# Reshaping a minibinder for a phage terminase small subunit

The target is the P27 family phage terminase small subunit from Desulfosarcinaceae.

Target sequence: MKPNPKWHKETTQFFKTLHQTWQFPDDEQRVVMATCQNLDLFWKATDQIEQAGMTFVTEAGLVRKHPACEIAKNAWAGFLAGCRLLGICQPEPDPKRGVGRPPGPGKQFAR

Starting binder: SNENRQERLKFLAPTYKAEIRRLKKIKAKSAESEEELKEFEETEGAEYEAMLEAIEEIAEGKSSGTEEEDLEEMESLMEKAIELLQ

This is the structural model for those sequences.
């Protein structure tokens, strides 16, 4: 798989490091791409925060957080979920979910 | 074994540290004066640096936790780092 050319430099580096460290079967390649897309969204959301500021003052004088803060939070959660599905940060698969990489022969095929 | 699990933590740690450093930089740029920047460095900036140190200790295998406990700690640290943006 080739990295998306529009990804942030840090996202592209993570993608390259992933493929240098692990080999993923074809059915996991879409999860790899989705995982990297969430990491990229995190970087782009934080770029928006950097340019516009973390908060702004409304006409009524209220301090409001930038909408991209919630986007960044959700993108990180999606990135972490992808890492768990790929088995990178999952100590043991959850057998009740039917999702996750089998650790070896004899495990249930959940995906 | 511990070595295989430690390799997973070592794999993730650079990404966590890079993201936390990015968040610290974003927060530091919001300072509008040298006085605000100094206050940031002594408060929230110090919190960010403590997070980076904790992640490095986990990656070096110096934590007393299991792999599961270390992963939960790293996730908690990132959650806190994002909350500090607000």
């Amino acid at each position: 798989m080739k990295p998306n050319p529009k990804w942030h430099k840090e996202t592209t580096q993570f993608f390259k490091t992933l493929h240098q460290t692990w080999q993923f079967p074809d059915d996991e390649q879409r999860v790899v791409m989705a995982t990297c897309q969430n990491l990229d969204l995190f970087w782009k959301a934080t770029d928006q925060i950097e340019q516009a500021g973390m908060t702004f003052v409304t006409e009524a004088g209220l301090v409001r957080k930038h909408p991209a803060c919630e986007i960044a939070k959700n993108a990180w959660a999606g990135f972490l979920a992808g890492c768990r599905l790929l088995g990178i940060c999952q100590p043991e698969p959850d057998p009740k979910r039917g999702v996750g990489r089998p650790p070896g022969p004899g495990k249930q095929f959940a995906r | 074994s511990n070595e295989n699990r430690q390799e997973r933590l070592k794999f993730l740690a650079p990404t966590y540290k890079a993201e936390i450093r990015r968040l610290k930089k974003i927060k530091a740029k919001s300072a509008e004066s040298e006085e605000e920047l100094k206050e940031f460095e002594e408060t929230e900036g110090a919190e960010y640096e403590a997070m980076l140190e904790a992640i490095e200790e986990i990656a070096e295998g110096k934590s007393s936790g299991t792999e599961e406990e270390d992963l939960e700690e790293m996730e908690s640290l990132m959650e806190k780092a994002i909350e500090l943006l607000q």

All structures and binding changes here are computed predictions, not measurements.

## 1. N4R

Binder N4 sits in helix 1, with uncertain contacts because the starting design cannot be placed reliably on the target. Does N4R retain, exceed or fall short of the starting binding?

Result: It retains it, by prediction. Placement remains uncertain, and the starting design stays the current lead.

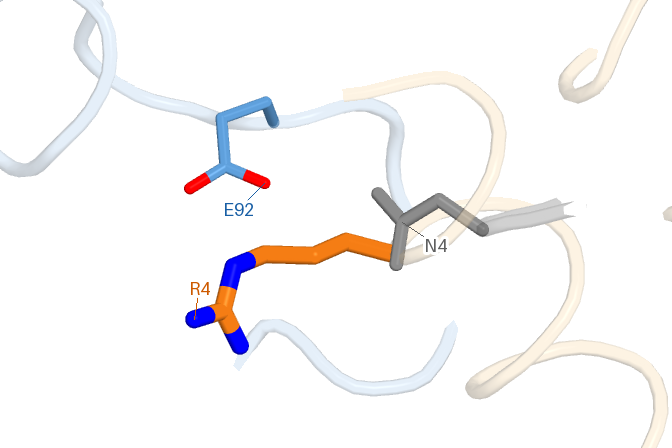
N4R near target E92, with the old side chain gray, the new one orange and target residues blue. Throughout, dashed lines are the polar contacts of just the one model drawn; the text follows the consensus of the predictions, so the two can differ.

## 2. E19A

Binder E19, also in helix 1, likewise has no reliable contacts. Would E19A be worth keeping?

Result: Yes, predicted binding improves greatly. The binder now docks, with A19 against target F42 and W76. These aromatic rings probably welcome a methyl group, whereas glutamate's charge is costly to bury. E19A is carried forward.

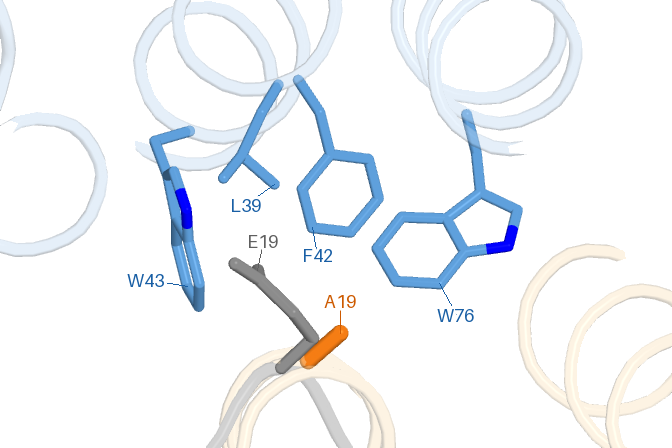
E19A among target L39, F42, W43 and W76.

## 3. R22K

In helix 1, binder R22 rests on target W43, hydrogen-bonds to T46 and forms salt bridges with D47 and E50. Does R22K hold the target more firmly than the current lead?

Result: No, about as firmly in the model. K22 loses the hydrogen bond but touches the same residues and keeps the salt bridges, so lysine seems an adequate substitute. The swap is set aside.

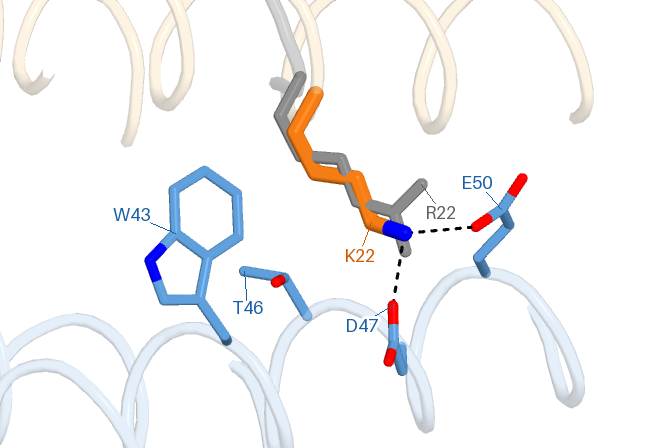
R22K beside target W43, T46, D47 and E50.

## 4. R22N and K29F

Binder R22 pairs with target D47 and E50, and binder K29, further along helix 1, also pairs with that glutamate. Does R22N with K29F bind better or worse?

Result: Worse; predicted binding drops. N22 keeps target W43 and T46, F29 only grazes target E50, and the binder shifts. Losing salt bridges at both positions may be the cost. Neither swap is kept.

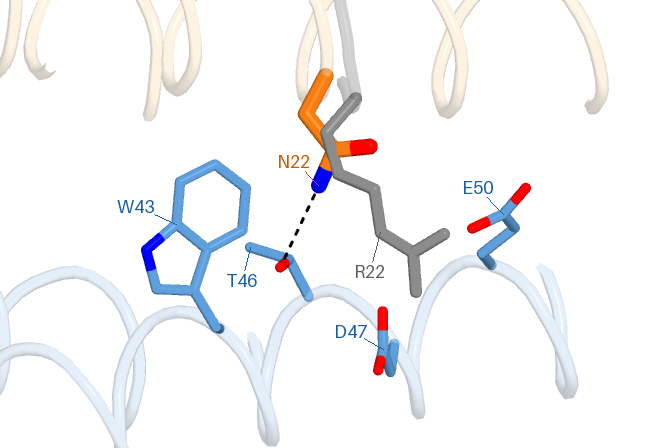
R22N, from the paired swaps, beside target W43, T46, D47 and E50.

## 5. R22N

Binder R22 reaches target W43, T46, D47 and E50. What does R22N do to binding with binder K29 intact?

Result: It leaves modelled binding essentially unchanged. N22 retains target W43 and T46, and binder R8 gains a hydrogen bond to the target's Q90 backbone. R22's salt bridges appear dispensable, so the previous drop probably involves K29F, alone or in combination. The current lead stands.

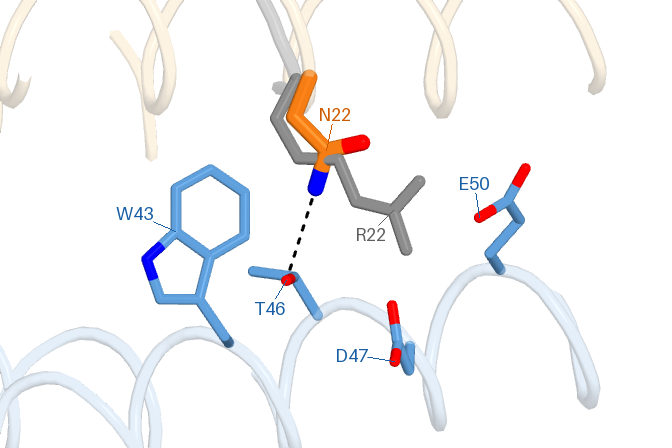
R22N alone, beside target W43, T46, D47 and E50.

## 6. A19Q

Binder A19 nestles against target F42 and W76. Would A19Q make a stronger or weaker candidate?

Result: Much weaker, the model suggests. Q19 also reaches target W43, but the binder moves, its T15 leaving target W76 and its A18 leaving target W43. A polar amide probably fares poorly among these rings. A19 stays.

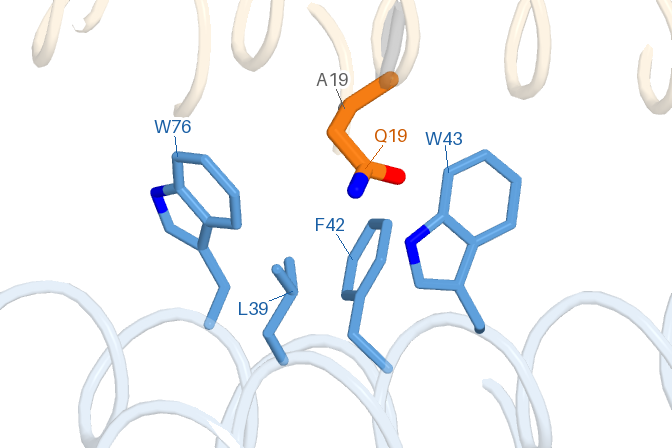
A19Q among target L39, F42, W43 and W76.

## 7. E7R and S63T

Neither binder E7, in helix 1, nor S63, in a loop, touches the target consistently. Does E7R with S63T retain, exceed or fall short of the current lead's binding?

Result: It exceeds it, by prediction. Neither new residue makes a lasting contact, but binder R8 gains a hydrogen bond to the target's Q90 backbone and binder L12 meets target C89. The benefit may be indirect and cannot be assigned to either swap. Both are carried forward.

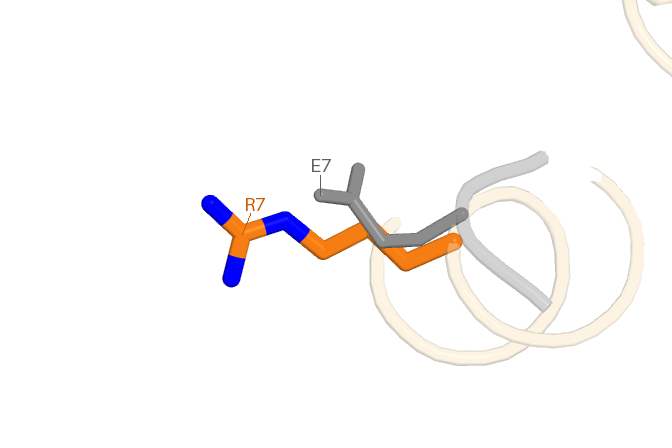
E7R, with no target residue close enough to draw.

## 8. S1N and A19L

Binder S1, at the chain's start, has no steady partner, while A19 touches target F42 and W76. Would S1N with A19L be worth keeping?

Result: Not especially; computed binding barely changes. N1 stays free, and L19 adds target L39, W43 and F79. The binder shifts, gaining some contacts and losing others. The patch apparently tolerates a larger nonpolar group, but neither swap is kept.

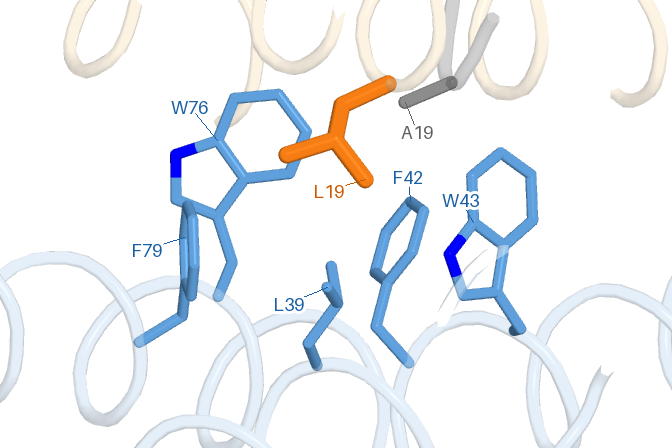
A19L among target L39, F42, W43, W76 and F79.

## 9. R5G, S30V and M78R

In binder helix 1, R5 touches target P91 and S30 brushes target M54. In helix 3, M78 lies against target F42 and W76. Do R5G, S30V and M78R together hold the target more firmly?

Result: No, far less firmly in the model, and the binder can no longer be placed reliably. Putting arginine's charge against aromatic rings is a plausible cause, though glycine and valine can also weaken helices. All three swaps are dropped.

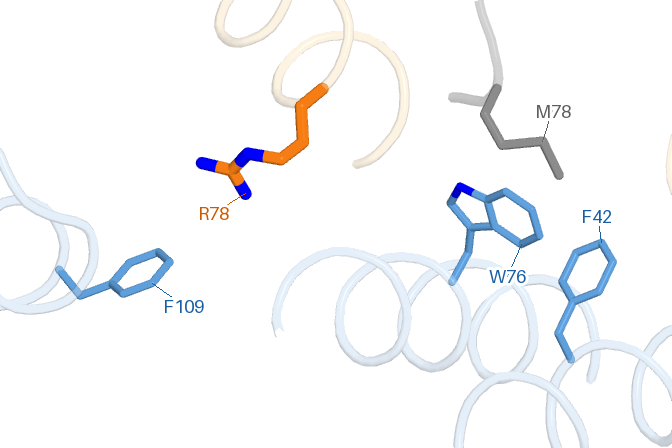
M78R laid onto the earlier design's pose, near target F42, W76 and F109.

## 10. R22K and K25I

Binder R22 contacts target W43, D47 and E50, while binder K25, a turn along, has no steady partner. Does R22K with K25I bind better or worse?

Result: Neither; predicted binding is about the same. K22 keeps the salt bridges, I25 touches target E50, and binder I26 meets target I49 and M54. Binder Q86 leaves target K65, perhaps offsetting these gains. The current lead stands.

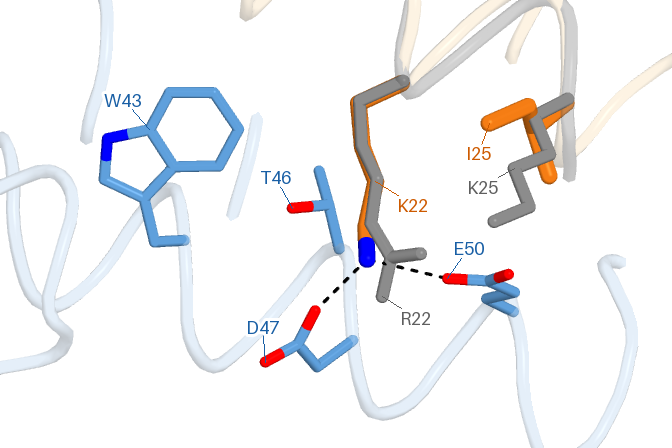
R22K and K25I beside target W43, T46, D47 and E50.

## 11. R8A and L71H

Binder R8, in helix 1, touches target I88 and hydrogen-bonds to the backbone of target G87 and Q90. Binder L71, in helix 3, rests on target R84 and C89. What do R8A and L71H do to binding?

Result: They leave it about unchanged, by prediction. A8 keeps only target I88, while H71 hydrogen-bonds to the target's C89 backbone, possibly compensating for the lost bonds. Neither swap is kept.

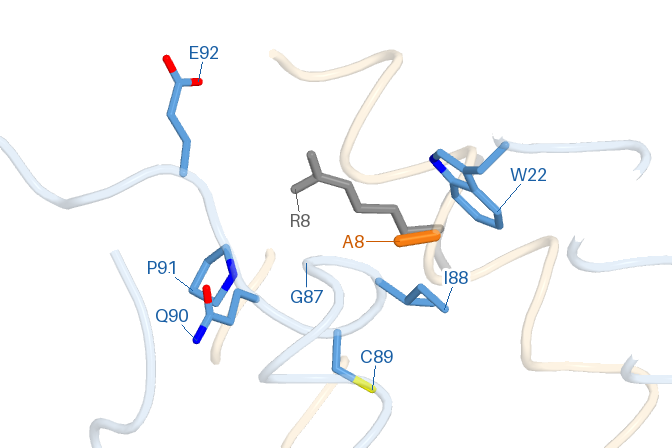
R8A near target W22 and the target loop from G87 to E92.

## 12. R8H and E67K

Binder R8 bonds to that same target loop, and binder E67, in helix 3, skims target C89, Q90 and P91. Would R8H with E67K make a stronger or weaker candidate?

Result: Neither; it seems equivalent in the model. H8 only brushes target I88, and K67 finds no steady partner, suggesting that R8's hydrogen bonds contribute little. The current lead stands.

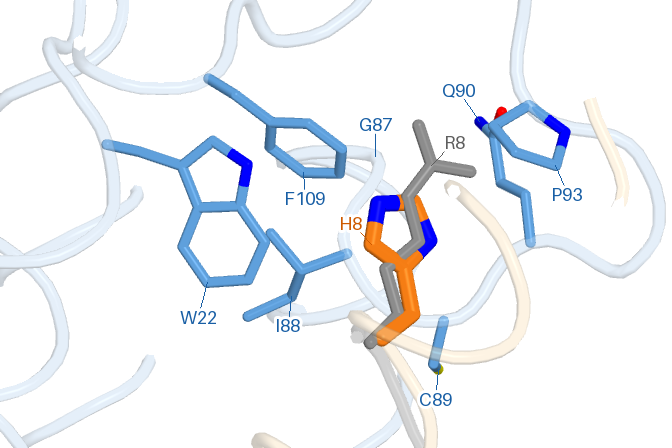
R8H near target W22, G87, I88, C89 and Q90.

## 13. A19P and R22L

Binder A19 touches target F42 and W76, and binder R22 contacts target W43, D47 and E50. Does A19P with R22L retain, exceed or fall short of the current lead's binding?

Result: It falls far short, by prediction. P19 still meets the rings, but L22 forms no salt bridges, and binder R8, L12 and T15 lose contacts. Proline, lacking a backbone NH, may distort helix 1, though neither swap is tested alone. Both are dropped.

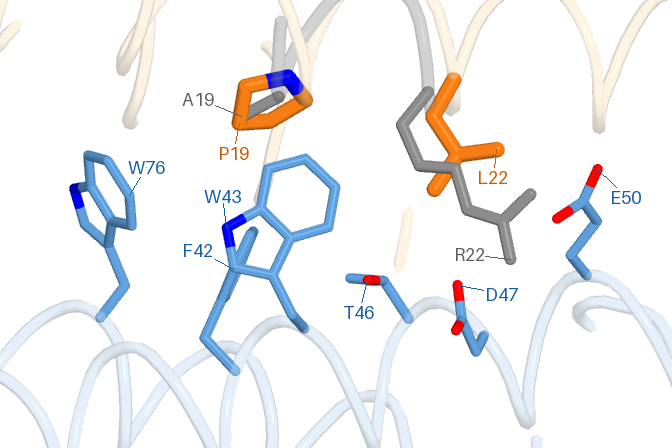
R22L and A19P near target F42, W43, D47, E50 and W76.

## 14. Y16F and A18S

In binder helix 1, Y16 leans on target W76 and A18 on target W43. Would Y16F with A18S be worth keeping?

Result: Not especially; predicted binding hardly moves. Both contacts persist, and F16 adds target L80. These modest swaps seem to preserve the packing, and neither is kept.

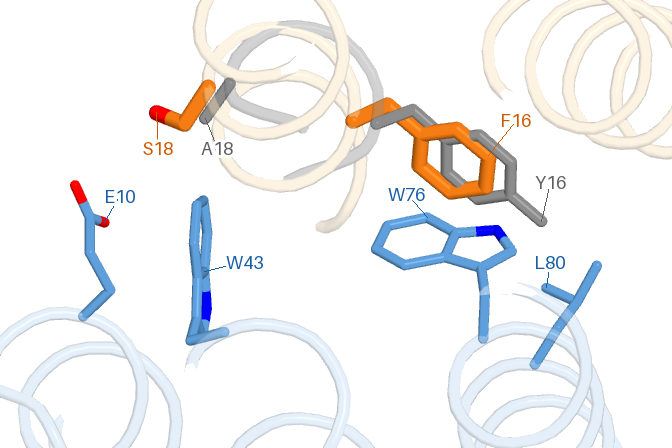
Y16F and A18S near target E10, W43, W76 and L80.

## 15. E75V and Q86W

Binder E75, in helix 3, touches target L80 and forms a salt bridge with target R84. The binder's terminal Q86 touches target K65. Does E75V with Q86W hold the target more firmly?

Result: No, just as firmly in the model. V75 loses the salt bridge, W86 adds target C69, and binder K25 pairs with target E50. Gains and losses may cancel, and the current lead stands.

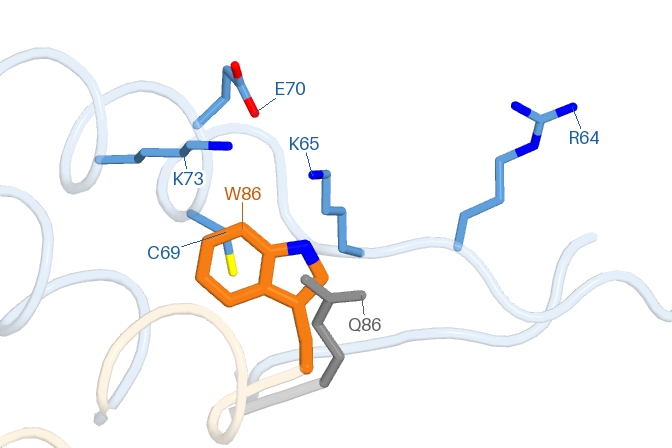
Q86W near target R64, K65, C69, E70 and K73.

## 16. R22K and I82L

Binder R22 contacts target W43, D47 and E50, and binder I82, in helix 3, rests on target K73. Does R22K with I82L bind better or worse?

Result: Better; predicted binding improves. K22 keeps the salt bridges, L82 adds target W76, and binder K25 pairs with target E50. Since R22K makes little difference in earlier variants, leucine's reach to the tryptophan may matter, but I82L is not tested alone. Both are carried forward.

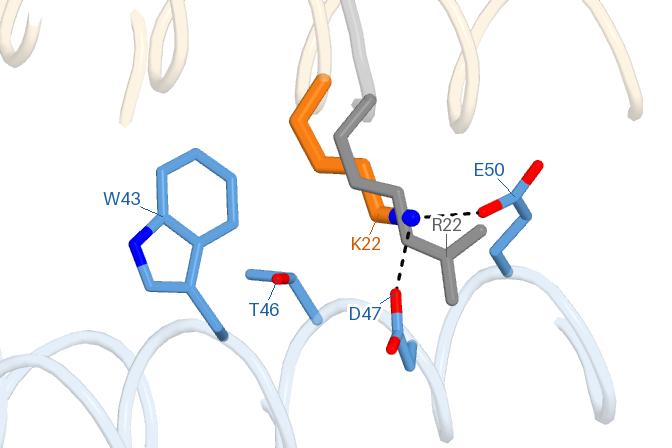
R22K beside target W43, T46, D47 and E50.

## 17. N4R, E67Y and E72K

Binder N4 grazes target E92. In binder helix 3, E67 touches target P91 and E72 has no steady partner. What do N4R, E67Y and E72K do to binding?

Result: They enhance modelled binding. R4 lies against target R111, Y67 hydrogen-bonds to the target's Q90 backbone, and K72 stays free. A closer fit to the target's tail, or less negative charge near its E92, could explain the gain, but no single swap earns the credit. All three are carried forward.

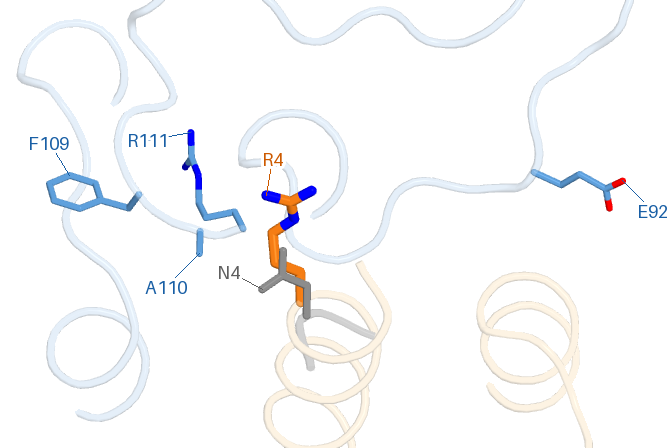
N4R near target E92, F109, A110 and R111.

## 18. L82M

Binder L82 now rests on target W76. Would L82M make a stronger or weaker candidate?

Result: Neither; the prediction is equivalent. M82 keeps that contact, suggesting that either nonpolar side chain can cover the ring. L82 stays.

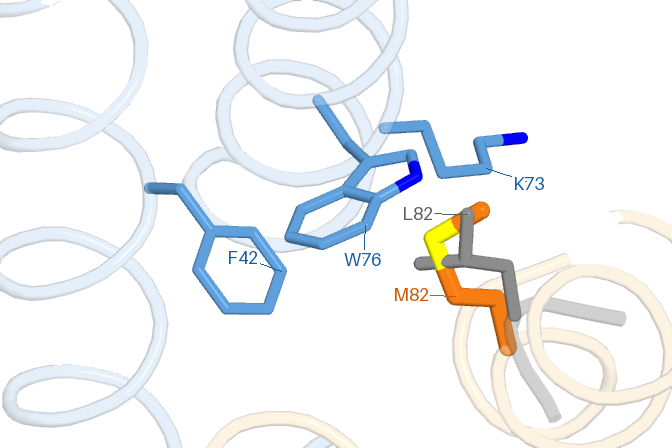
L82M near target F42, K73 and W76.

## What the target wants from a binder

The best design is variant 17, carrying N4R, E7R, E19A, R22K, S63T, E67Y, E72K and I82L. It has a confidently modelled interface and is predicted to bind far better than the start.

Final binder: SNERRQRRLKFLAPTYKAAIRKLKKIKAKSAESEEELKEFEETEGAEYEAMLEAIEEIAEGKTSGTYEEDLKEMESLMEKALELLQ

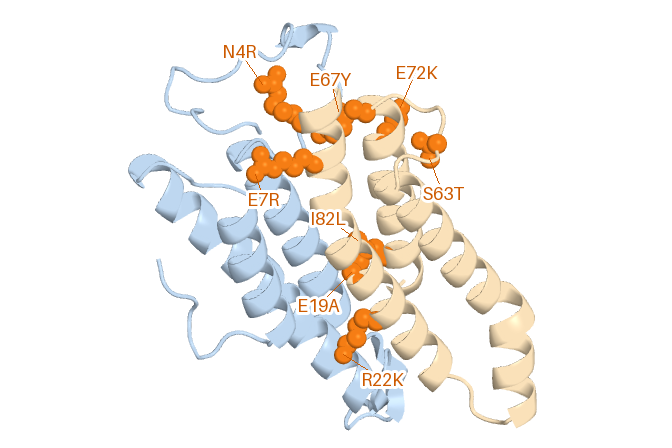
The final complex, with the target pale blue, the binder pale orange and side chains changed from the start as orange spheres.

The predictions favor nonpolar side chains facing target F42 and W76: alanine or leucine at binder position 19, methionine at 78, and leucine or methionine at 82. Binder F11, never varied, extends the packing to target F14, L18 and W22.

Near target D47 and E50, the favored design places lysines at binder positions 22, 25 and 29, although 22 also accepts arginine or asparagine. Binder R4 and Y67 meet the target's tail, where binder R8's hydrogen bonds appear optional.

The predictions argue most clearly against glutamate or glutamine at binder position 19. Proline there, arginine at 78 and losing the positive charges at both 22 and 29 also look best avoided, though that evidence comes from combined swaps.